An arginine on one strand of the target, a PilZ domain-containing protein from Methylobacterium, formed salt bridges with both the heavy chain (HC) and the light chain (LC) of the starting antibody Fv. All structures and binding effects described here were computed, and none was measured.

Target sequence: MGLVSARTDGHPGSRGEIILASRSPVVECRVLALTATGATLAVPAGTVVTDAITLAIAGEFVMRRCRVVWRRHRRLGVAFELPV

Starting Fv: VH: QVQLVQSGAEVKKPGASVKVSCKASGYTFISYSMHWVRQAPGQGLEWMGRISVMTGFTKYAPRLQDRVTMTRDTSTSTVYMELSSLRSEDTAVYYCARGVLDSYGDLAYWGQGTTVTVSS VL: DVVMTQSPLSLPVTLGQPASISCKSSQSLLEDFGYQGLNWFQQRPGQSPRRLIYEASNRASGVPDRFSGSGSGTDFTLKISRVEAEDVGVYYCMQDLQYPYTFGQGTRLEIK

The two are predicted to dock like this:
Amino acid sequence: MGLVSARTDGHPGSRGEIILASRSPVVECRVLALTATGATLAVPAGTVVTDAITLAIAGEFVMRRCRVVWRRHRRLGVAFELPV
Amino acid sequence: QVQLVQSGAEVKKPGASVKVSCKASGYTFISYSMHWVRQAPGQGLEWMGRISVMTGFTKYAPRLQDRVTMTRDTSTSTVYMELSSLRSEDTAVYYCARGVLDSYGDLAYWGQGTTVTVSS
Amino acid sequence: DVVMTQSPLSLPVTLGQPASISCKSSQSLLEDFGYQGLNWFQQRPGQSPRRLIYEASNRASGVPDRFSGSGSGTDFTLKISRVEAEDVGVYYCMQDLQYPYTFGQGTRLEIK
Repeated sequence: MGLVSARTDGHPGSRGEIILASRSPVVECRVLALTATGATLAVPAGTVVTDAITLAIAGEFVMRRCRVVWRRHRRLGVAFELPV
Repeated sequence: QVQLVQSGAEVKKPGASVKVSCKASGYTFISYSMHWVRQAPGQGLEWMGRISVMTGFTKYAPRLQDRVTMTRDTSTSTVYMELSSLRSEDTAVYYCARGVLDSYGDLAYWGQGTTVTVSS
Repeated sequence: DVVMTQSPLSLPVTLGQPASISCKSSQSLLEDFGYQGLNWFQQRPGQSPRRLIYEASNRASGVPDRFSGSGSGTDFTLKISRVEAEDVGVYYCMQDLQYPYTFGQGTRLEIK
């Protein structure tokens, strides 16, 4: 991690990649909010995301297993299976 | 202290392939994507694509997607860009570039460039 | 693809005077949540590009405060308050909102 600490509530525009249970294709997303237990993600319009996903966030060095807990227009709420 | 050190200049014939390397140091390699940008002599910059080091997944510029391949080797902190079926218009300086550690936006750090000359 | 259009393409400037470069995008670069995917780069003769500005108005680390970026949506400006000899080079805007990333044509700044 650099000299600037990660924000506890996420950073608008932080980049992420969603790896679906099928493992193809990768869905690019933006992290709107990030906590120890979950995240809010923005995805492209018309994106279909399975209930179980793996999330890679730019600036982190591990991927996170997640469950989708809610869906709205172009937004997903996910819960991490393991705390950060 | 972030450094991106690229492989040396290449001279190629049309129809050949070139593989350029970019060795990263001074940051956590797996945490960031690496991009490739090229610049033909006297011309502007053209984004070629990127690779996610963490996942291995790529995105390529549509004009190049049939000919470009990007890979990474986490054990050596090195990314590679291979361009096949070379043409004279592929003569350019090829740069690798990465985002910043402390912020938003991309392409904050650039390699020194690798000149690839394609001539008959 | 998002088309990035710079003006002017050639910019002769007297030392100590201000300079201004315009960049226009074919689509808005402003995301719903406030991110603006507009960057400015400087390429000095014989060197790799160097990022000057990110997110339209934020100076990158180590960039002198005589450089500033402004604008929103589709219209963006890079300003140099007092041009110095070391500012000679080509300046590019770039959008990183969507793939493929695209650059403006470049503006060559020269001392006249």

That arginine, Arg15, shared the site with acidic Glu17 and Glu28, basic Arg30 and Arg74, and a loop from Ala58 to Met63. Below, antibody residues carry HC or LC, unprefixed residues belong to the target, and numbering is sequential along each chain. Each design was compared with its parent, the best sequence up to that point.

The first design carried HC F57V, replacing a CDR-H2 phenylalanine that rested against Val26. It ranked worse than the parent and gave no reliable pose. A short, branched valine may have covered this surface poorly while offering no polar contact in exchange.

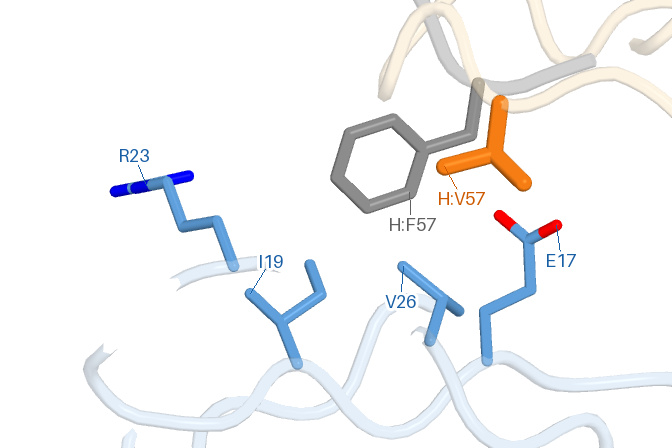
HC F57V is shown with Glu17, Ile19 and Val26, with the old side chain gray, the new one orange and target residues blue. Here and below, any dashes link polar atoms that lie close in one sampled model; only those that persist from model to model count as bonds in the text.

HC S31F was combined with LC F33E. The serine had hydrogen-bonded to the backbone of Gly59 and Glu60, while the phenylalanine lay among Pro12, Arg30, Leu32 and Ala42. The pair was expected to hurt binding. Its placement was uncertain, and neither substitution could be blamed alone.

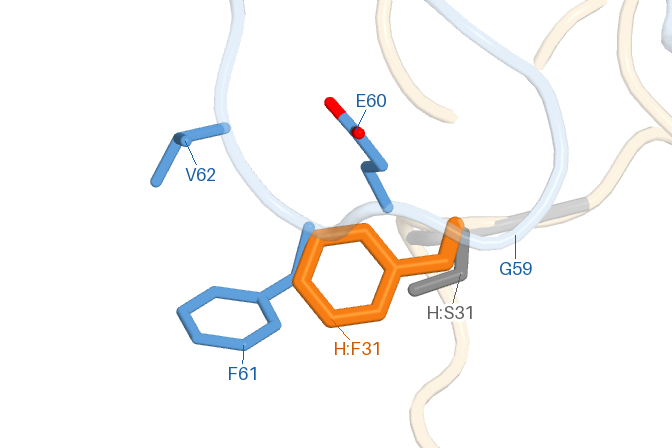
HC S31F is overlaid on the parent's pose beside Gly59, Glu60 and Phe61.

HC S31L changed the same loop-binding serine, alongside LC Y35F at a tyrosine that leaned on Arg30. This design ranked worse, with no dependable geometry. Leucine could not supply serine's side-chain hydrogen bond, although the missing tyrosine hydroxyl may also have mattered.

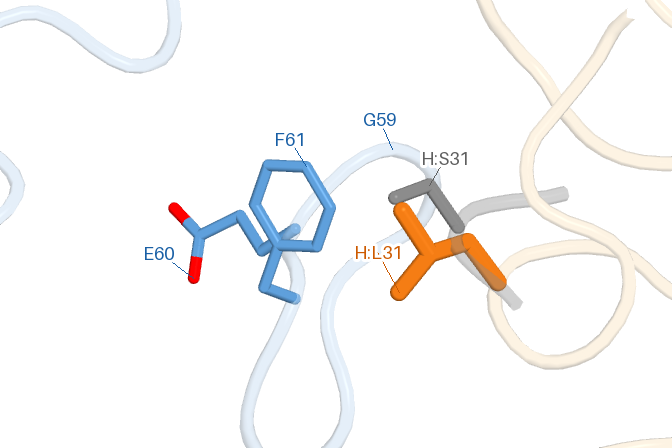
HC S31L is shown near Gly59, Glu60 and Phe61.

In CDR-H2, HC R50K altered the arginine that bridged Glu17 and Glu28, and HC F57V removed the ring on Val26. The combination ranked worse and could not be placed with confidence. Lysine kept the charge but may have spanned the two carboxylates less well; the valine, however, had already been unfavorable alone.

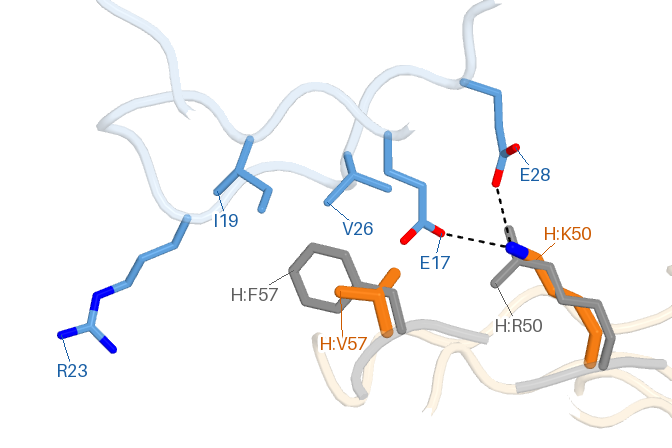
HC R50K and HC F57V appear with Glu17, Val26 and Glu28.

HC D102M replaced a CDR-H3 aspartate that had no persistent contact with the target. The substitution was expected to hurt. No trustworthy pose emerged, and the parent's contacts did not explain the result.

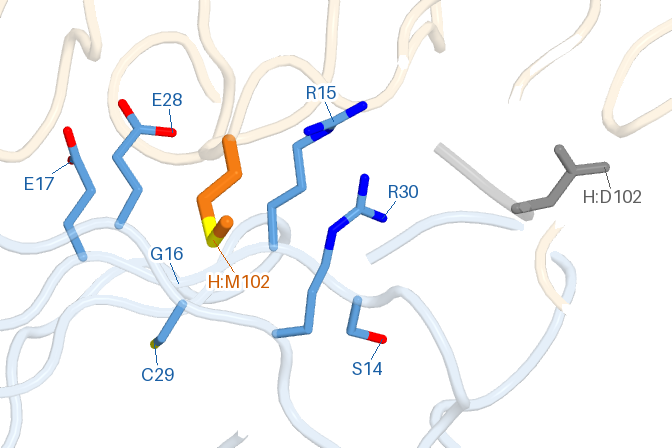
HC D102M is overlaid on the parent's pose near Arg15, Glu17 and Glu28.

HC D102F put an aromatic ring in place of the same largely unengaged aspartate. It ranked worse, again without a settled pose. The aspartate may have served indirectly, perhaps through loop shape or overall charge.

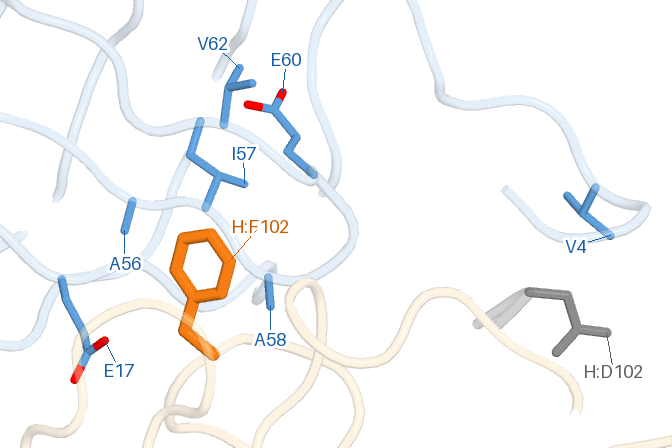
HC D102F is overlaid on the parent's pose near Ala56, Ile57 and Ala58.

HC F57D introduced a carboxylate at the Val26 contact, while HC D102E lengthened the aspartate that lacked a steady partner. Together they were expected to hurt binding. With no reliable structure and two simultaneous changes, the cause remained unresolved.

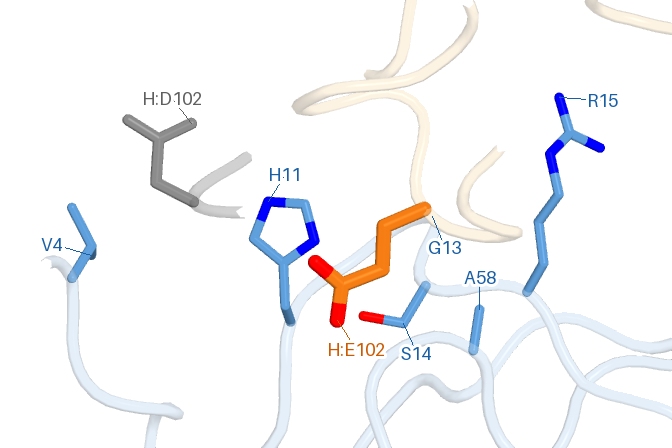
HC D102E is overlaid on the parent's pose beside Gly13, Ser14 and Arg15.

LC D32S and LC F33E changed neighbors in CDR-L1, the first paired with Arg74 and the second nestled against Pro12, Arg30, Leu32 and Ala42. The design ranked worse, and its binding mode was unclear. Removing the salt bridge was one plausible cost, but the glutamate's role could not be separated from it.

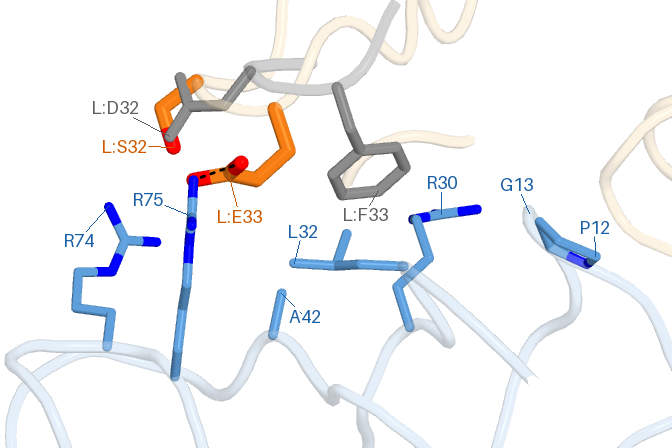
LC D32S and LC F33E are shown with Arg30, Leu32 and Arg74.

HC S31L, at the serine bonded to Gly59 and Glu60, was next paired with LC Y101D, at a tyrosine that only grazed Arg15. A worse ranking followed, without a credible pose. Any attraction between the new aspartate and Arg15 was apparently too little to offset the costs.

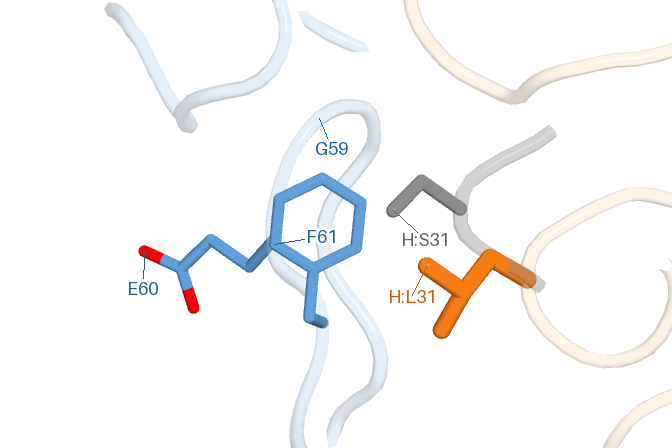
HC S31L appears beside Gly59, Glu60 and Phe61.

HC Y32I replaced a tyrosine lying against Gly59, and LC D32Q neutralized the aspartate paired with Arg74. These substitutions were expected to hurt. The new contacts were uncertain; either the lost charge or a poor fit of isoleucine could have been responsible.

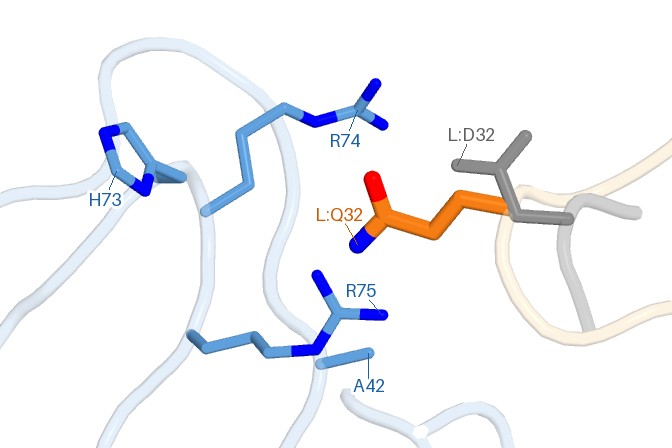
LC D32Q is shown with His73, Arg74 and Arg75.

HC T55L changed a threonine that hydrogen-bonded to Glu17 and touched Ile19, while HC D102I changed the aspartate with no lasting contact. The design ranked worse and yielded no dependable pose. Leucine lacked the hydroxyl for Glu17, but hydrophobic replacements of HC Asp102 had also fared badly on their own.

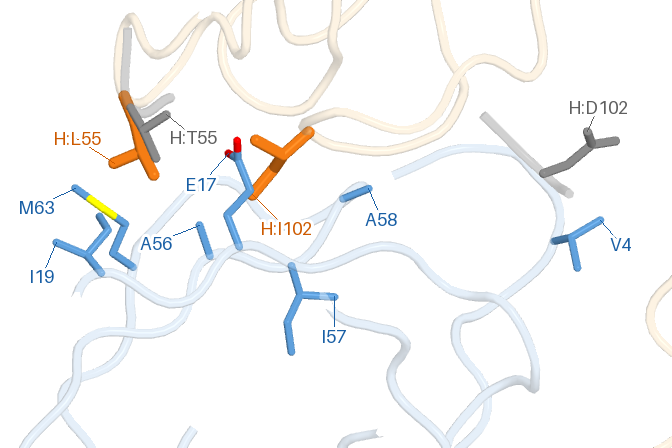
HC T55L and HC D102I are overlaid on the parent's pose near Glu17, Ile19 and Ala58.

HC Y32L exchanged the CDR-H1 tyrosine on Gly59 for leucine. This design ranked far better and became the parent. The leucine made only glancing contact with Ala58, and HC Ser31 lost its hydrogen bond to the Glu60 backbone, so the contacts did not account for so large a gain. A smaller side chain may have let the target loop settle more comfortably.

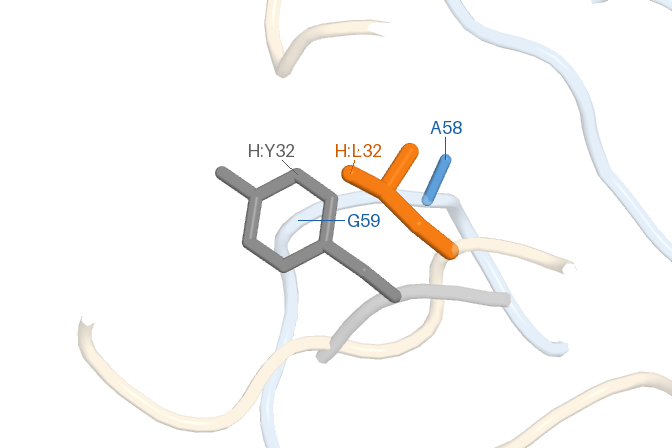
HC Y32L is shown beside Ala58 and Gly59.

LC E31Y replaced a glutamate that formed a salt bridge with Arg74 in the new parent. It was expected to hurt binding substantially. The tyrosine settled against Arg30, while LC Phe33 lost its contact with that residue. The substitution thus appeared to give up a charge pair merely to exchange one aromatic partner of Arg30 for another.

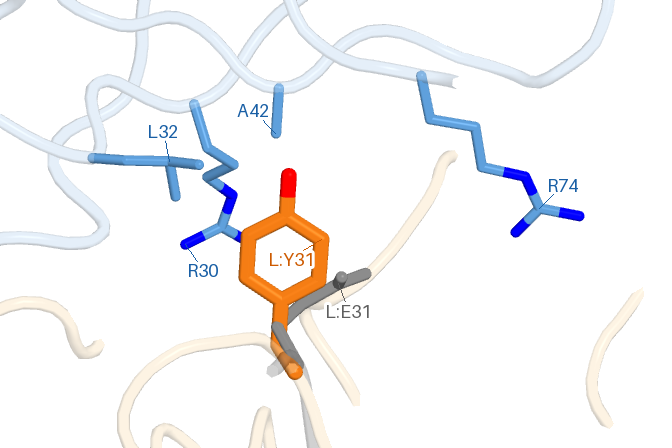
LC E31Y appears with Arg30, Leu32 and Arg74.

HC S33R and HC S52A changed two serines near Glu17, the first brushing it and the second hydrogen-bonded to it. The result ranked far worse. The new arginine reached Glu28 and the Gly16 backbone but pressed its positive charge against Arg15, and the alanine scarcely met Glu17. HC Tyr104 shifted from His11 to Arg15 and Arg30, and LC Asp32 lost a salt bridge to Arg75. Repulsion and lost polar contacts probably outweighed the additions.

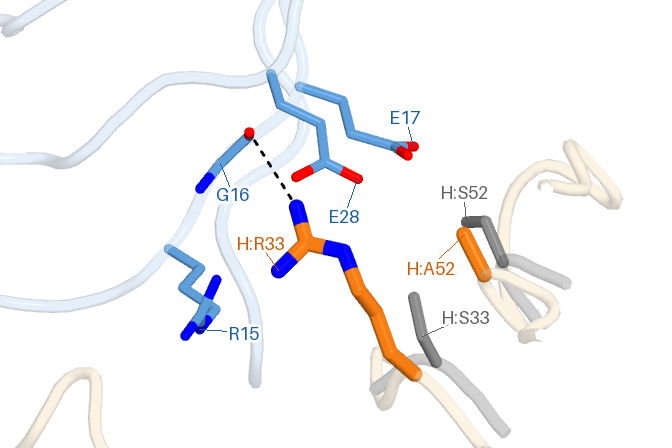
HC S33R and HC S52A are shown with Arg15, Gly16, Glu17 and Glu28.

HC F57D and LC F33D turned two phenylalanines into aspartates. In the parent, the HC ring covered Ile19 and Val26, and the LC ring touched Pro12, Arg30, Leu32 and Ala42. The pair was expected to help, and both were carried forward. LC Asp33 formed a salt bridge with Arg30 while staying against Leu32, and HC Asp57 still met Val26. In CDR-H3, HC Leu101 and HC Ser103 gained backbone hydrogen bonds to Ser14 and Gly13, although some packing on Phe61 and His11 was lost elsewhere. A short acidic side chain plausibly suited the basic patch around Arg30, but neither substitution was tested alone.

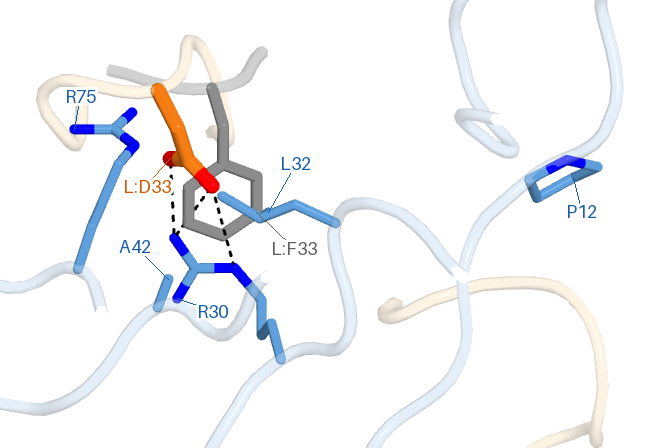
LC F33D is shown among Pro12, Arg30, Leu32 and Ala42.

HC D102F, at an aspartate now skimming Pro12 and Gly13, was combined with LC E31Y, at the glutamate paired with Arg74. This design ranked far worse. The phenylalanine reached Val4 and bonded through its backbone to Ser14, and the tyrosine lay on Arg30. Glu17 gained a hydrogen bond from HC Ser33 but lost its links to HC Arg50 and HC Thr55. Both substitutions had been unfavorable singly, and added packing seemed a poor exchange for salt bridges.

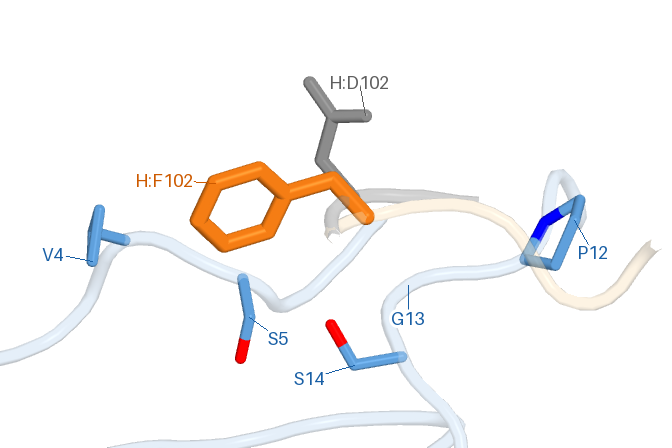
HC D102F appears with Val4, Pro12, Gly13 and Ser14.

HC M54F replaced a methionine touching Phe61 and Met63, and HC L101P replaced a leucine that rested on Ala58 and Gly59, its backbone bonded to Ser14. The design ranked better and took over as parent. The phenylalanine lay against Ala56 and Met63, and the proline preserved the leucine's contacts. HC Asp57 gained a hydrogen bond to Ser24 and contact with Pro25, while hydrogen bonds from HC Thr55 to Glu17 and from LC Asp32 to His73 disappeared. A snugger hydrophobic fit, a stiffer CDR-H3 or both may have contributed.

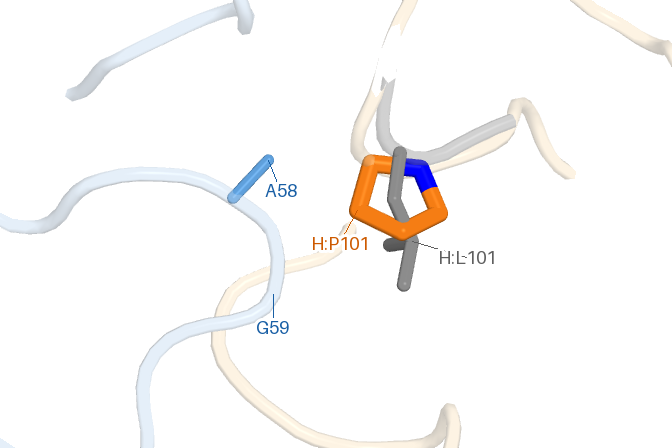
HC L101P is shown beside Ala58 and Gly59.

HC D106G removed an aspartate salt-bridged to Arg15, and LC E31R reversed the charge of a glutamate that now engaged both Arg30 and Arg74. The combination was expected to hurt. The glycine made no lasting contact, and the new arginine sat close to those two positive residues. Despite some new contacts by HC Tyr104 and LC Asp33, CDR-H3 loosened its hold on Gly13 and Ser14. Poorer charge matching was the likely reason, though the share of each substitution was unknown.

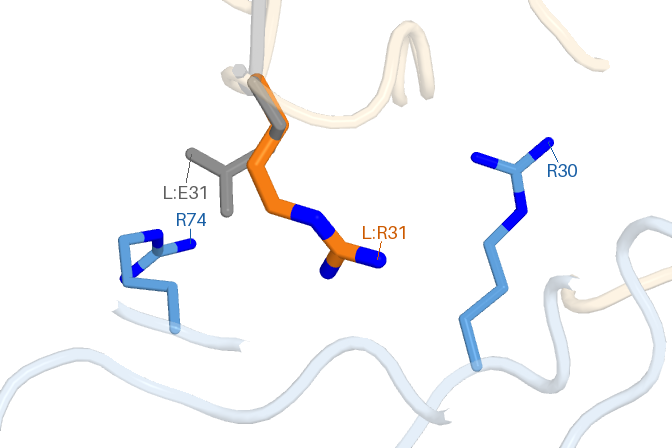
LC E31R is shown with Arg30 and Arg74.

The best design overall carried HC Y32L, HC M54F, HC F57D, HC L101P and LC F33D. It ranked far better than the starting Fv, and its interface was predicted with confidence.

Final Fv: VH: QVQLVQSGAEVKKPGASVKVSCKASGYTFISLSMHWVRQAPGQGLEWMGRISVFTGDTKYAPRLQDRVTMTRDTSTSTVYMELSSLRSEDTAVYYCARGVPDSYGDLAYWGQGTTVTVSS VL: DVVMTQSPLSLPVTLGQPASISCKSSQSLLEDDGYQGLNWFQQRPGQSPRRLIYEASNRASGVPDRFSGSGSGTDFTLKISRVEAEDVGVYYCMQDLQYPYTFGQGTRLEIK

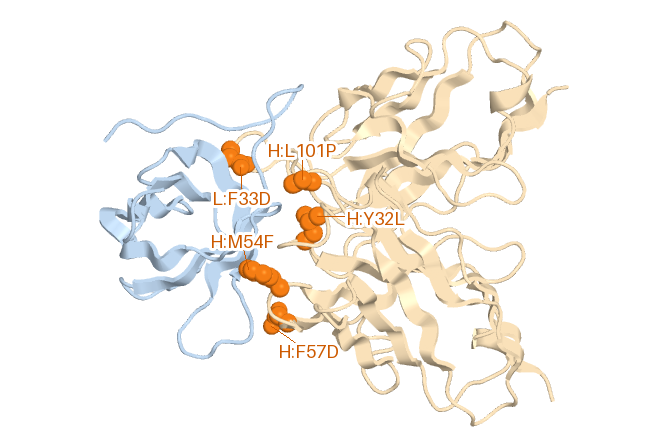
The final complex is shown with the target pale blue, the Fv pale orange and side chains that differ from the start as orange spheres.

Taken together, the predictions favored a binder that met the target's arginines with acids: HC Asp106 and LC Asp96 at Arg15, and LC Glu31, LC Asp32 and LC Asp33 across Arg30, Arg74 and Arg75. The target's glutamates took basic or hydroxyl-bearing partners, with HC Arg50 and LC Tyr99 at Glu28 and HC Ser52 at Glu17. CDR-H3 added backbone hydrogen bonds from Gly13 to Arg15, while HC Tyr104 and LC Tyr35 lay against Arg30.

Along Ala56 to Met63, the models favored nonpolar side chains around a small hydrogen-bonding HC Ser31. HC Leu32 was the only substitution predicted to help on its own; HC Phe54 with HC Pro101, and HC Asp57 with LC Asp33, were supported only as pairs. The predictions disfavored valine at HC 57, tyrosine at LC 31 and hydrophobic residues in place of HC Asp102, despite that aspartate's sparse contacts. On the weaker evidence of paired substitutions, they also argued against bulk at HC 31, removing the acid at LC 32 or HC 106, and placing new positive charge beside the target's arginines.